Designing a nanobody against a DNA alkylation repair enzyme

How can a protein grip a surface where positive charges sit right beside greasy side chains? Charged groups need water or a polar partner, while hydrocarbon prefers to be buried. A largely helical site on a DNA alkylation repair enzyme from Bacteroidales poses this problem to a nanobody.

Target sequence: MDIPATIRKIKTELRLAMNGVASAYMRENGMNYKLNFGVELPRLRAIAAEFPADHDLAQALWKEDIRECKLLAAMLQPTGTFYPEIADIWVESMPNAEIAQHTVQNLFCRLPYASQKAYEWIASEDEMFQQCGYLILARLFMQGLRPNERSADEFLDQARTALHASLPVRRAAVSALQKYQTLDETAREAGEKILRETGI

Starting nanobody: QVQLVESGGGLVQAGGSLRLSCAASRSDVSFLDMGWYRQAPGKQRELVADIFSRGIALYADSVKGRFTIARDNAKNTAYLQMNSLKPEDTAVYYCNAKEDDPDGTELWGQGTQVTVSS

Here is the predicted structure of the unmutated complex.
Amino acid sequence: MDIPATIRKIKTELRLAMNGVASAYMRENGMNYKLNFGVELPRLRAIAAEFPADHDLAQALWKEDIRECKLLAAMLQPTGTFYPEIADIWVESMPNAEIAQHTVQNLFCRLPYASQKAYEWIASEDEMFQQCGYLILARLFMQGLRPNERSADEFLDQARTALHASLPVRRAAVSALQKYQTLDETAREAGEKILRETGI
Amino acid sequence: QVQLVESGGGLVQAGGSLRLSCAASRSDVSFLDMGWYRQAPGKQRELVADIFSRGIALYADSVKGRFTIARDNAKNTAYLQMNSLKPEDTAVYYCNAKEDDPDGTELWGQGTQVTVSS
């Protein structure tokens, strides 16, 4: 595959799909991107379907400082070649919560090591790592994946601290707690206790 | 396309109160998380308050204890009660509504100006 040529084709598709009103709206609303085309997600998924899931393509797309390229990167990245060290690098360069949410949904939560990374990341001092970790756990809990007793204790202890952190981290932790509470009655009671203790 | 319409902004003296409303004109928003953001001139937009579809409310530290977010699902409306207003609260306030699923619906209002004079 000629990666530079493929990226040029993708950018041409983005320009043809560009929504100048949506793009201006995003800039006026303070979304943190260096460049965006305002392409809506249904159209981006259609564009993604025109290209193969390819490691080198996805990595090159992620390096672009363009909203739509980062969204497409997560859609096109195969899980089998996305090693844990690459996941750390992507989070270090994560531009904002929108990209984090979509990257978790389209890629991180499908990784064979997703759970291990999520627990590692919620224990990090870095806010973006914490956000991504809680977003992964929220997705895993939605799938009905129950943590063992040790992991559940770790999650609850970290979440209790996260409820006093910055607002973006608090928001991610609440989302994960609400999903955790759906797993069984013990989880519901444990999550309720933490939320009540925090005054939520 | 569904839109959110903000109202209730205006000019108020420091220490005063305002109540912002955010109404969805043609959609049931009861399943959406709703929130208020603000943007002062030359600054990045910041989340001020968020209320999950299930009713949990979160606040930025700068407004906690002064602002209260609430929702009235029968009216498809969220409210932001802003008490003890300070000049630093001066900004355009934007309503947001979105699904818990990042692939789902996200709606923004056009904004309402709040100006707090000293």

Every structure and outcome here is a computational prediction, and none has been measured. Numbering runs sequentially along each chain, without an antibody scheme. Changes are always in the binder, and each step modifies the current lead, initially the starting nanobody.

What does Thr105Ile + Glu106Asn do, given that neither of these CDR3 residues steadily touches the target?

Result: The modelled interaction gets stronger, and this becomes the current lead. Neither new residue makes steady contact either. Elsewhere, binder Leu47 now rests against target Arg171, and binder Lys64 approaches the like-charged target Arg170. The benefit may be indirect; the contacts do not explain it.

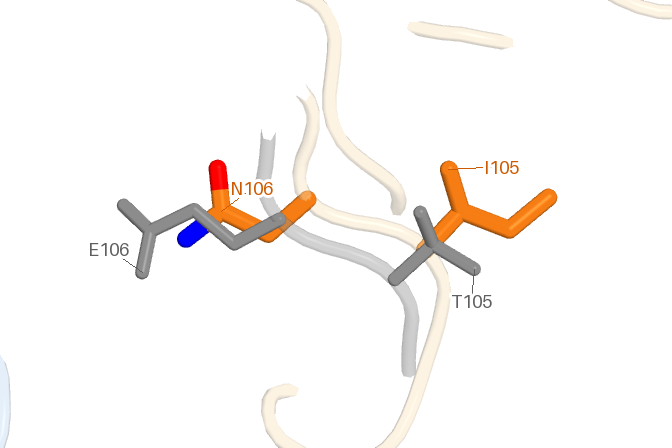
Thr105Ile + Glu106Asn, with old side chains gray and new ones orange; target residues, blue in these close-ups, are too distant to appear here. Each close-up shows one of several predicted models, with close polar atoms joined by dashes; the text goes by what most predictions agree on, which may be fewer bonds.

What about Ile56Ser + Lys98Leu? Ile56 in CDR2 lies against target Val174, Gln178, Leu195 and Ile200, while Lys98 in CDR3 sits near the positive target Arg171.

Result: The variant falls far behind in the prediction. Both new side chains only graze the target, and the binder shifts. Losing isoleucine's hydrophobic cover plausibly costs more than any relief from charge repulsion.

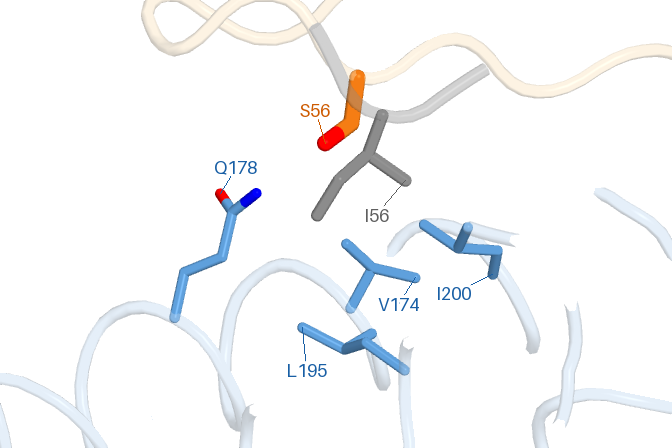
Ile56Ser beside target Val174, Gln178, Leu195 and Ile200.

How does Asp50Gln + Asp103Tyr fare? Asp50 in CDR2 forms a salt bridge with target Arg171, and Asp103 in CDR3 forms one with target Arg45.

Result: It underperforms in silico. Gln50 hydrogen-bonds to Arg171, while Tyr103 contacts target Leu41, Arg45, His102 and Gln105 and hydrogen-bonds to target Asn106. These contacts apparently fail to repay the lost charge pairing, though either change could be responsible.

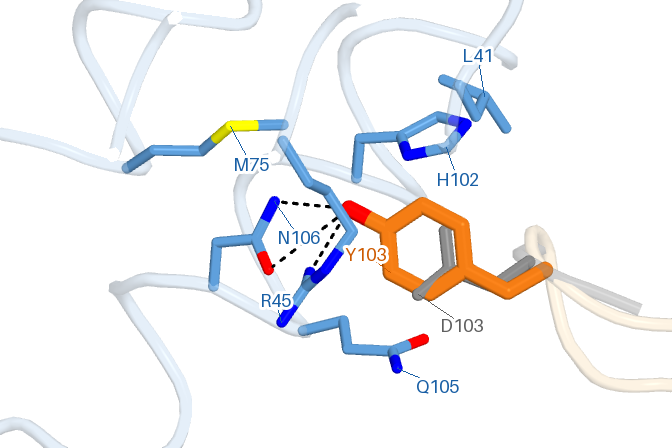
Asp103Tyr among target Leu41, Arg45, His102, Gln105 and Asn106.

What follows from Leu58Trp + Lys98Glu? Leu58 in CDR2 nestles among target Leu167, Arg170, Arg171 and Val174, and Lys98 neighbours Arg171.

Result: The pair is expected to hurt badly, and no reliable binding arrangement emerges. Glutamate should suit a nearby arginine, so suspicion falls on tryptophan's bulk, but that remains an inference.

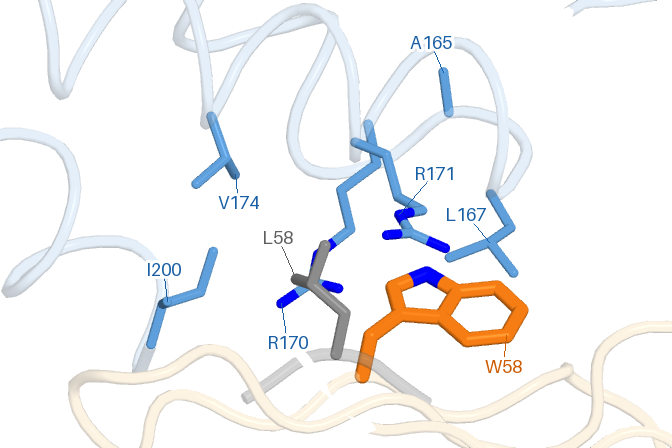
Leu58Trp with target Leu167, Arg170, Arg171 and Val174.

Where does Arg54Met + Asp100Pro take us? Arg54 in CDR2 leans on target Gln178. Asp100 in CDR3 forms salt bridges with target Arg139 and Lys179, and hydrogen-bonds to Ser175 and, through backbone, to Arg139.

Result: The modelled interaction gets weaker. Met54 keeps the Gln178 contact and adds a backbone hydrogen bond, but Pro100 only brushes Lys179, and binder Leu58 loses target Leu167. Proline has neither a charge nor a backbone NH, so dismantling aspartate's polar network is the likely cost.

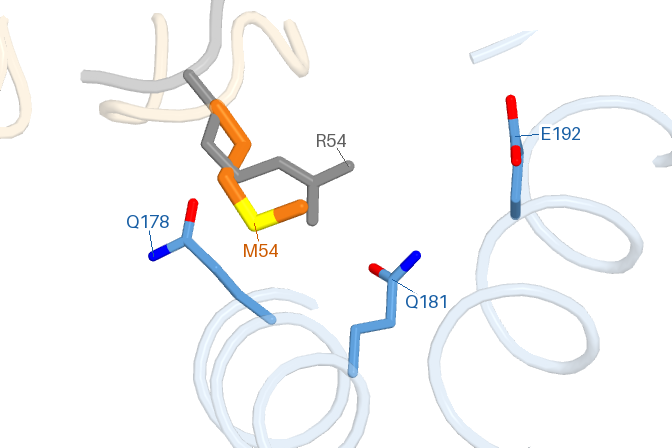
Arg54Met near target Gln178, Gln181 and Glu192.

What happens with Asp50Tyr + Arg54Ser, which replaces the salt-bridge partner of target Arg171 and the arginine lying against target Gln178?

Result: This design comes out ahead in the prediction and becomes the current lead. Tyr50 lies against Arg171, Ser54 hydrogen-bonds to Gln178, and binder Lys98 is no longer close to Arg171. An aromatic ring can cover arginine's side chain, and serine removes a positive charge facing a basic surface. Either could contribute.

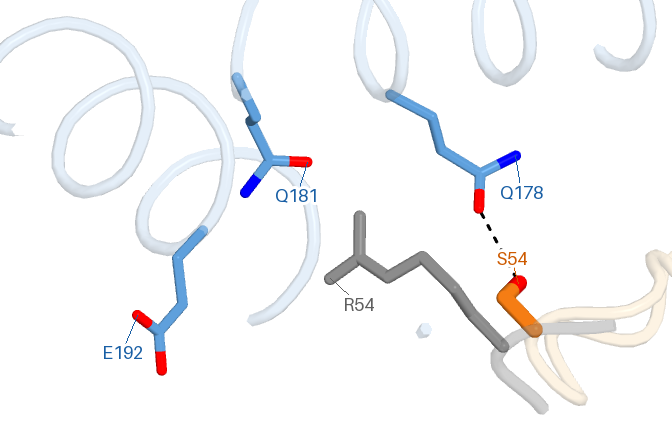
Arg54Ser near target Gln178, Gln181 and Glu192.

How does Asp28Ile + Tyr50Asp compare? Asp28 in CDR1 has no lasting target contact, while Tyr50 covers target Arg171.

Result: The variant underperforms the lead in silico. Asp50 regains its salt bridge, binder Lys98 again approaches Arg171, and Ile28 stays clear of the target. This hints that tyrosine suits position 50 better than aspartate, although Ile28 could act indirectly.

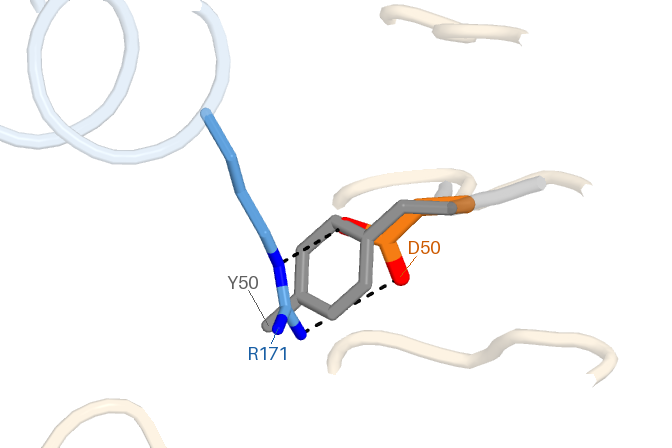
Tyr50Asp beside target Arg171.

And Tyr50Ser + Tyr59Asn? Besides the ring on target Arg171, this replaces a CDR2 residue that makes a backbone hydrogen bond with target Arg170.

Result: The prediction is essentially unchanged, and the lead stays. Ser50 scarcely reaches Arg171, Asn59 keeps the backbone bond, and binder Trp108 picks up target Asn29. Neither ring seems essential, unless the changes offset each other.

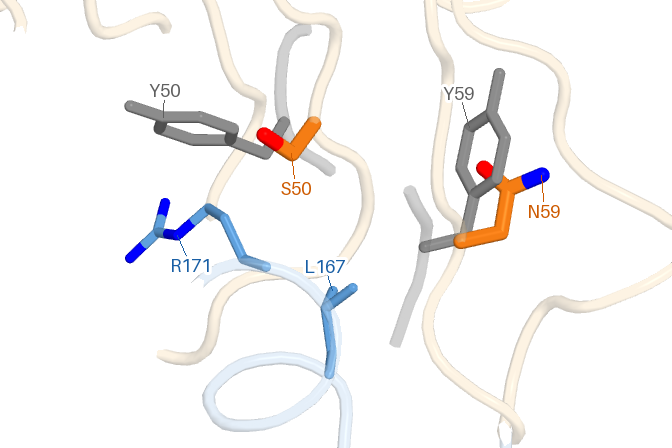
Tyr50Ser + Tyr59Asn near target Leu167 and Arg171.

What does Ile56Leu + Leu58Trp bring? Both original side chains touch target Val174 and Ile200; Ile56 also meets Gln178, and Leu58 meets Leu167, Arg170 and Arg171.

Result: The modelled interaction gets much weaker. The binder moves, leaving Leu56 on target Thr198 and Trp58 on Leu167 and Arg170. New hydrogen bonds form elsewhere, but binder Tyr37 and Leu47 lose Arg171. Both replacements are hydrophobic, so shape probably matters as well as greasiness.

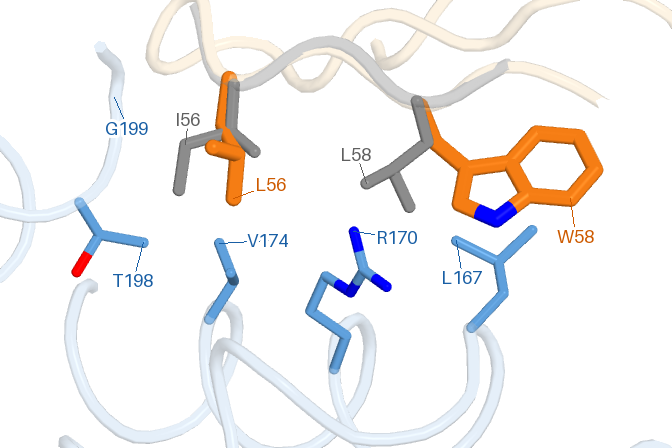
Ile56Leu + Leu58Trp near target Leu167, Arg170, Val174 and Thr198, with the old binder overlaid on the new pose.

What comes of Leu58His + Pro102Leu? Leu58 occupies the patch around target Val174, while Pro102 in CDR3 sits against target Gln101, His102 and Gln105.

Result: The design drops far behind in the prediction, without a trustworthy pose. Histidine brings polarity to a greasy patch, and losing proline may loosen the loop. Their effects cannot be separated.

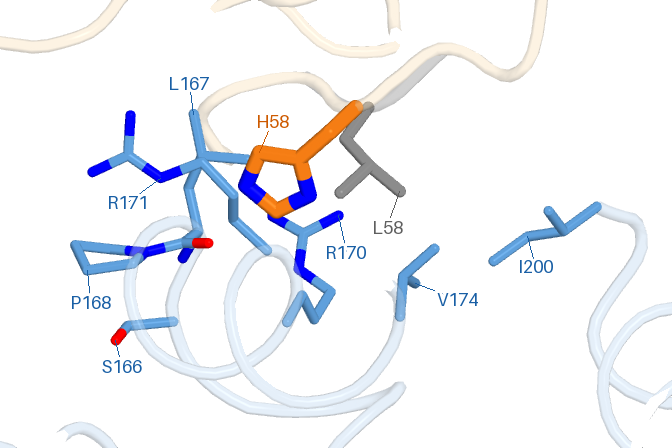
Leu58His overlaid on the lead's pose, near target Leu167, Arg170, Arg171 and Val174.

How about Leu58Ala + Asp103Lys, which shortens the side chain on target Val174 and reverses the charge paired with target Arg45?

Result: These changes are expected to hurt greatly, and the model finds no convincing placement. Alanine would probably leave a gap, while lysine would face a like charge.

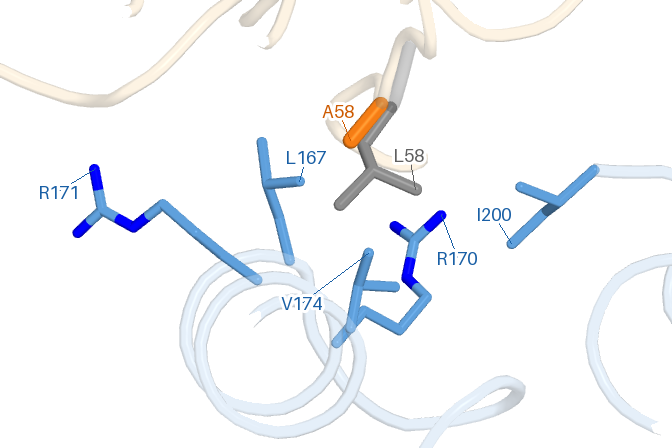
Leu58Ala overlaid on the lead's pose, near target Leu167, Arg170, Arg171, Val174 and Ile200.

What is the effect of Leu58Phe + Tyr59Phe, where Leu58 touches target Leu167, Arg170, Arg171, Val174 and Ile200, and Tyr59 makes its backbone bond with Arg170?

Result: The variant underperforms by a wide margin in silico. Phe58 retains Leu167 and Arg171 but loses Arg170, Val174 and Ile200, and the backbone bond at 59 disappears. Since Asn59 preserves that bond, a ring at 58 may be displacing the strand.

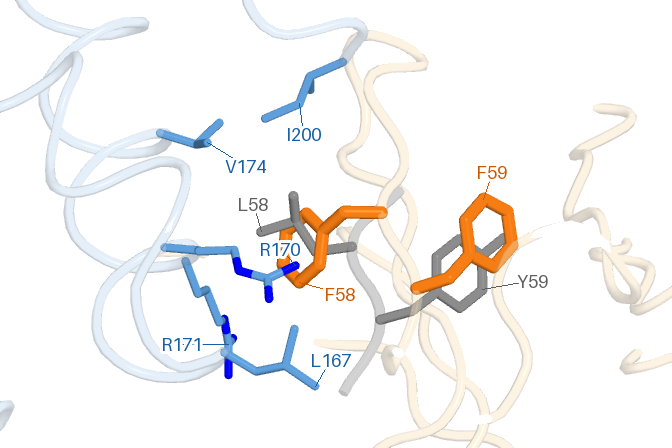
Leu58Phe + Tyr59Phe with target Leu167, Arg170, Arg171, Val174 and Ile200.

How does Phe52Met + Tyr59Ala turn out? Phe52 in CDR2 covers target Arg171, Val174 and Ser175, and Tyr59 bonds to Arg170 through backbone.

Result: It comes out behind in the prediction. Met52 keeps Arg171 and Val174 but misses Ser175, and binder Leu47 loses Arg171. Ala59 retains the backbone bond, so the likelier cost is swapping a broad ring for a flexible chain at 52.

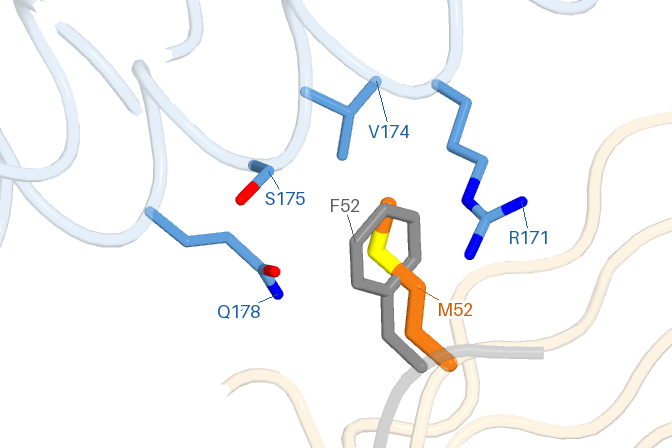
Phe52Met with target Arg171, Val174, Ser175 and Gln178.

What does Ile56Ser + Leu58Ala do, trimming the side chains that share target Val174 and Ile200?

Result: The modelled interaction becomes far weaker, with no dependable pose. These small residues presumably leave the hydrophobic patch uncovered.

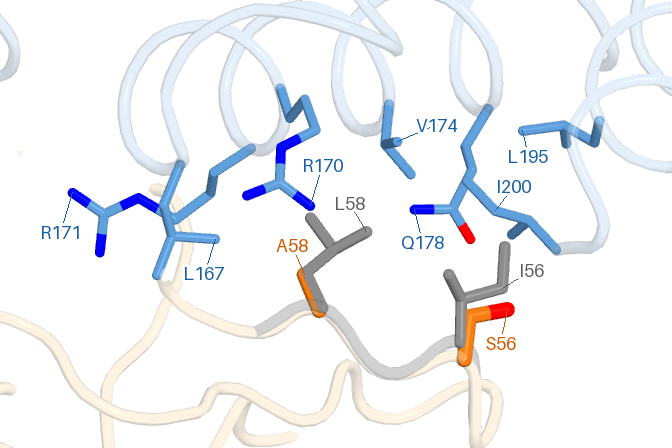
Ile56Ser + Leu58Ala overlaid on the lead's pose, near target Leu167, Val174, Gln178 and Ile200.

What about Ser54Met + Leu58Glu? Ser54 hydrogen-bonds to target Gln178, and Leu58 touches target Arg170 and Arg171 as well as their hydrophobic neighbours.

Result: The pair is expected to hurt severely, and the binder finds no credible position. Met54 keeps its contact in an earlier variant, which points to glutamate. Even beside arginines, burying a carboxylate against Leu167 and Val174 is probably costly.

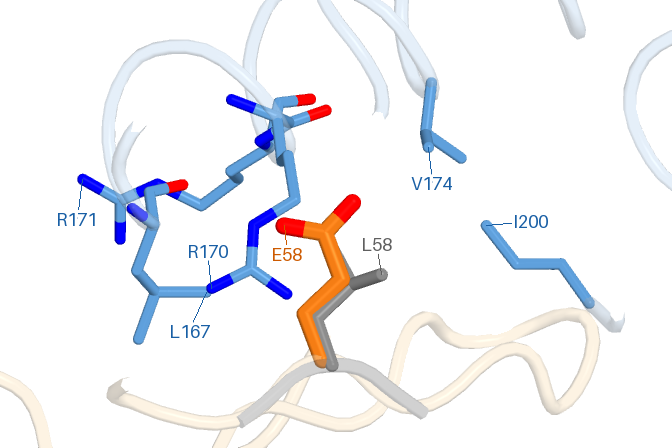
Leu58Glu overlaid on the lead's pose, near target Leu167, Arg170, Arg171 and Val174.

The best design overall carries Asp50Tyr + Arg54Ser + Thr105Ile + Glu106Asn. It far outperforms the start in silico, and its interface is predicted with confidence.

Final nanobody: QVQLVESGGGLVQAGGSLRLSCAASRSDVSFLDMGWYRQAPGKQRELVAYIFSSGIALYADSVKGRFTIARDNAKNTAYLQMNSLKPEDTAVYYCNAKEDDPDGINLWGQGTQVTVSS

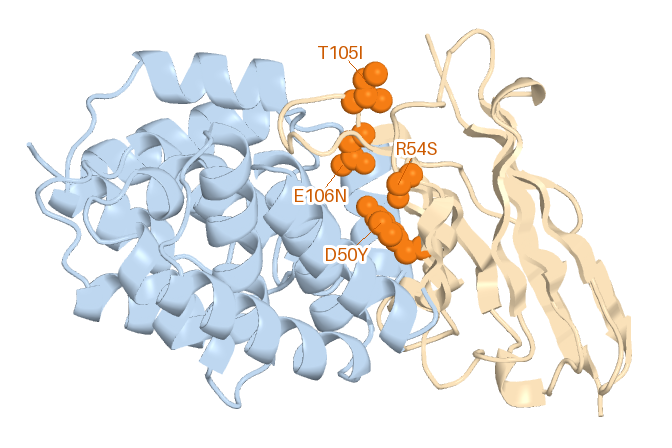
The final complex, target pale blue and binder pale orange, with side chains that differ from the start as orange spheres.

So what does this target want? The predictions favor a closely fitted hydrophobic centre, with binder Phe52, Ile56 and Leu58 gathered around target Val174. Every variant replacing Ile56 or Leu58 falls far behind, though none changes either alone. Around that centre, the predictions favor acidic binder residues at 100, facing target Arg139 and Lys179, and at 103, facing target Arg45, with proline retained at 102. Binder Asp61, in the framework, also pairs with target Arg170.

Target Arg171 does not appear to need a salt bridge: tyrosine at binder position 50, together with a small polar serine at 54, does well in the models. Position 59 contributes through backbone and seems more forgiving. The predictions argue against shrinking or reshaping the side chain at 56, putting rings, charges or alanine at 58, and giving up the CDR3 salt bridges.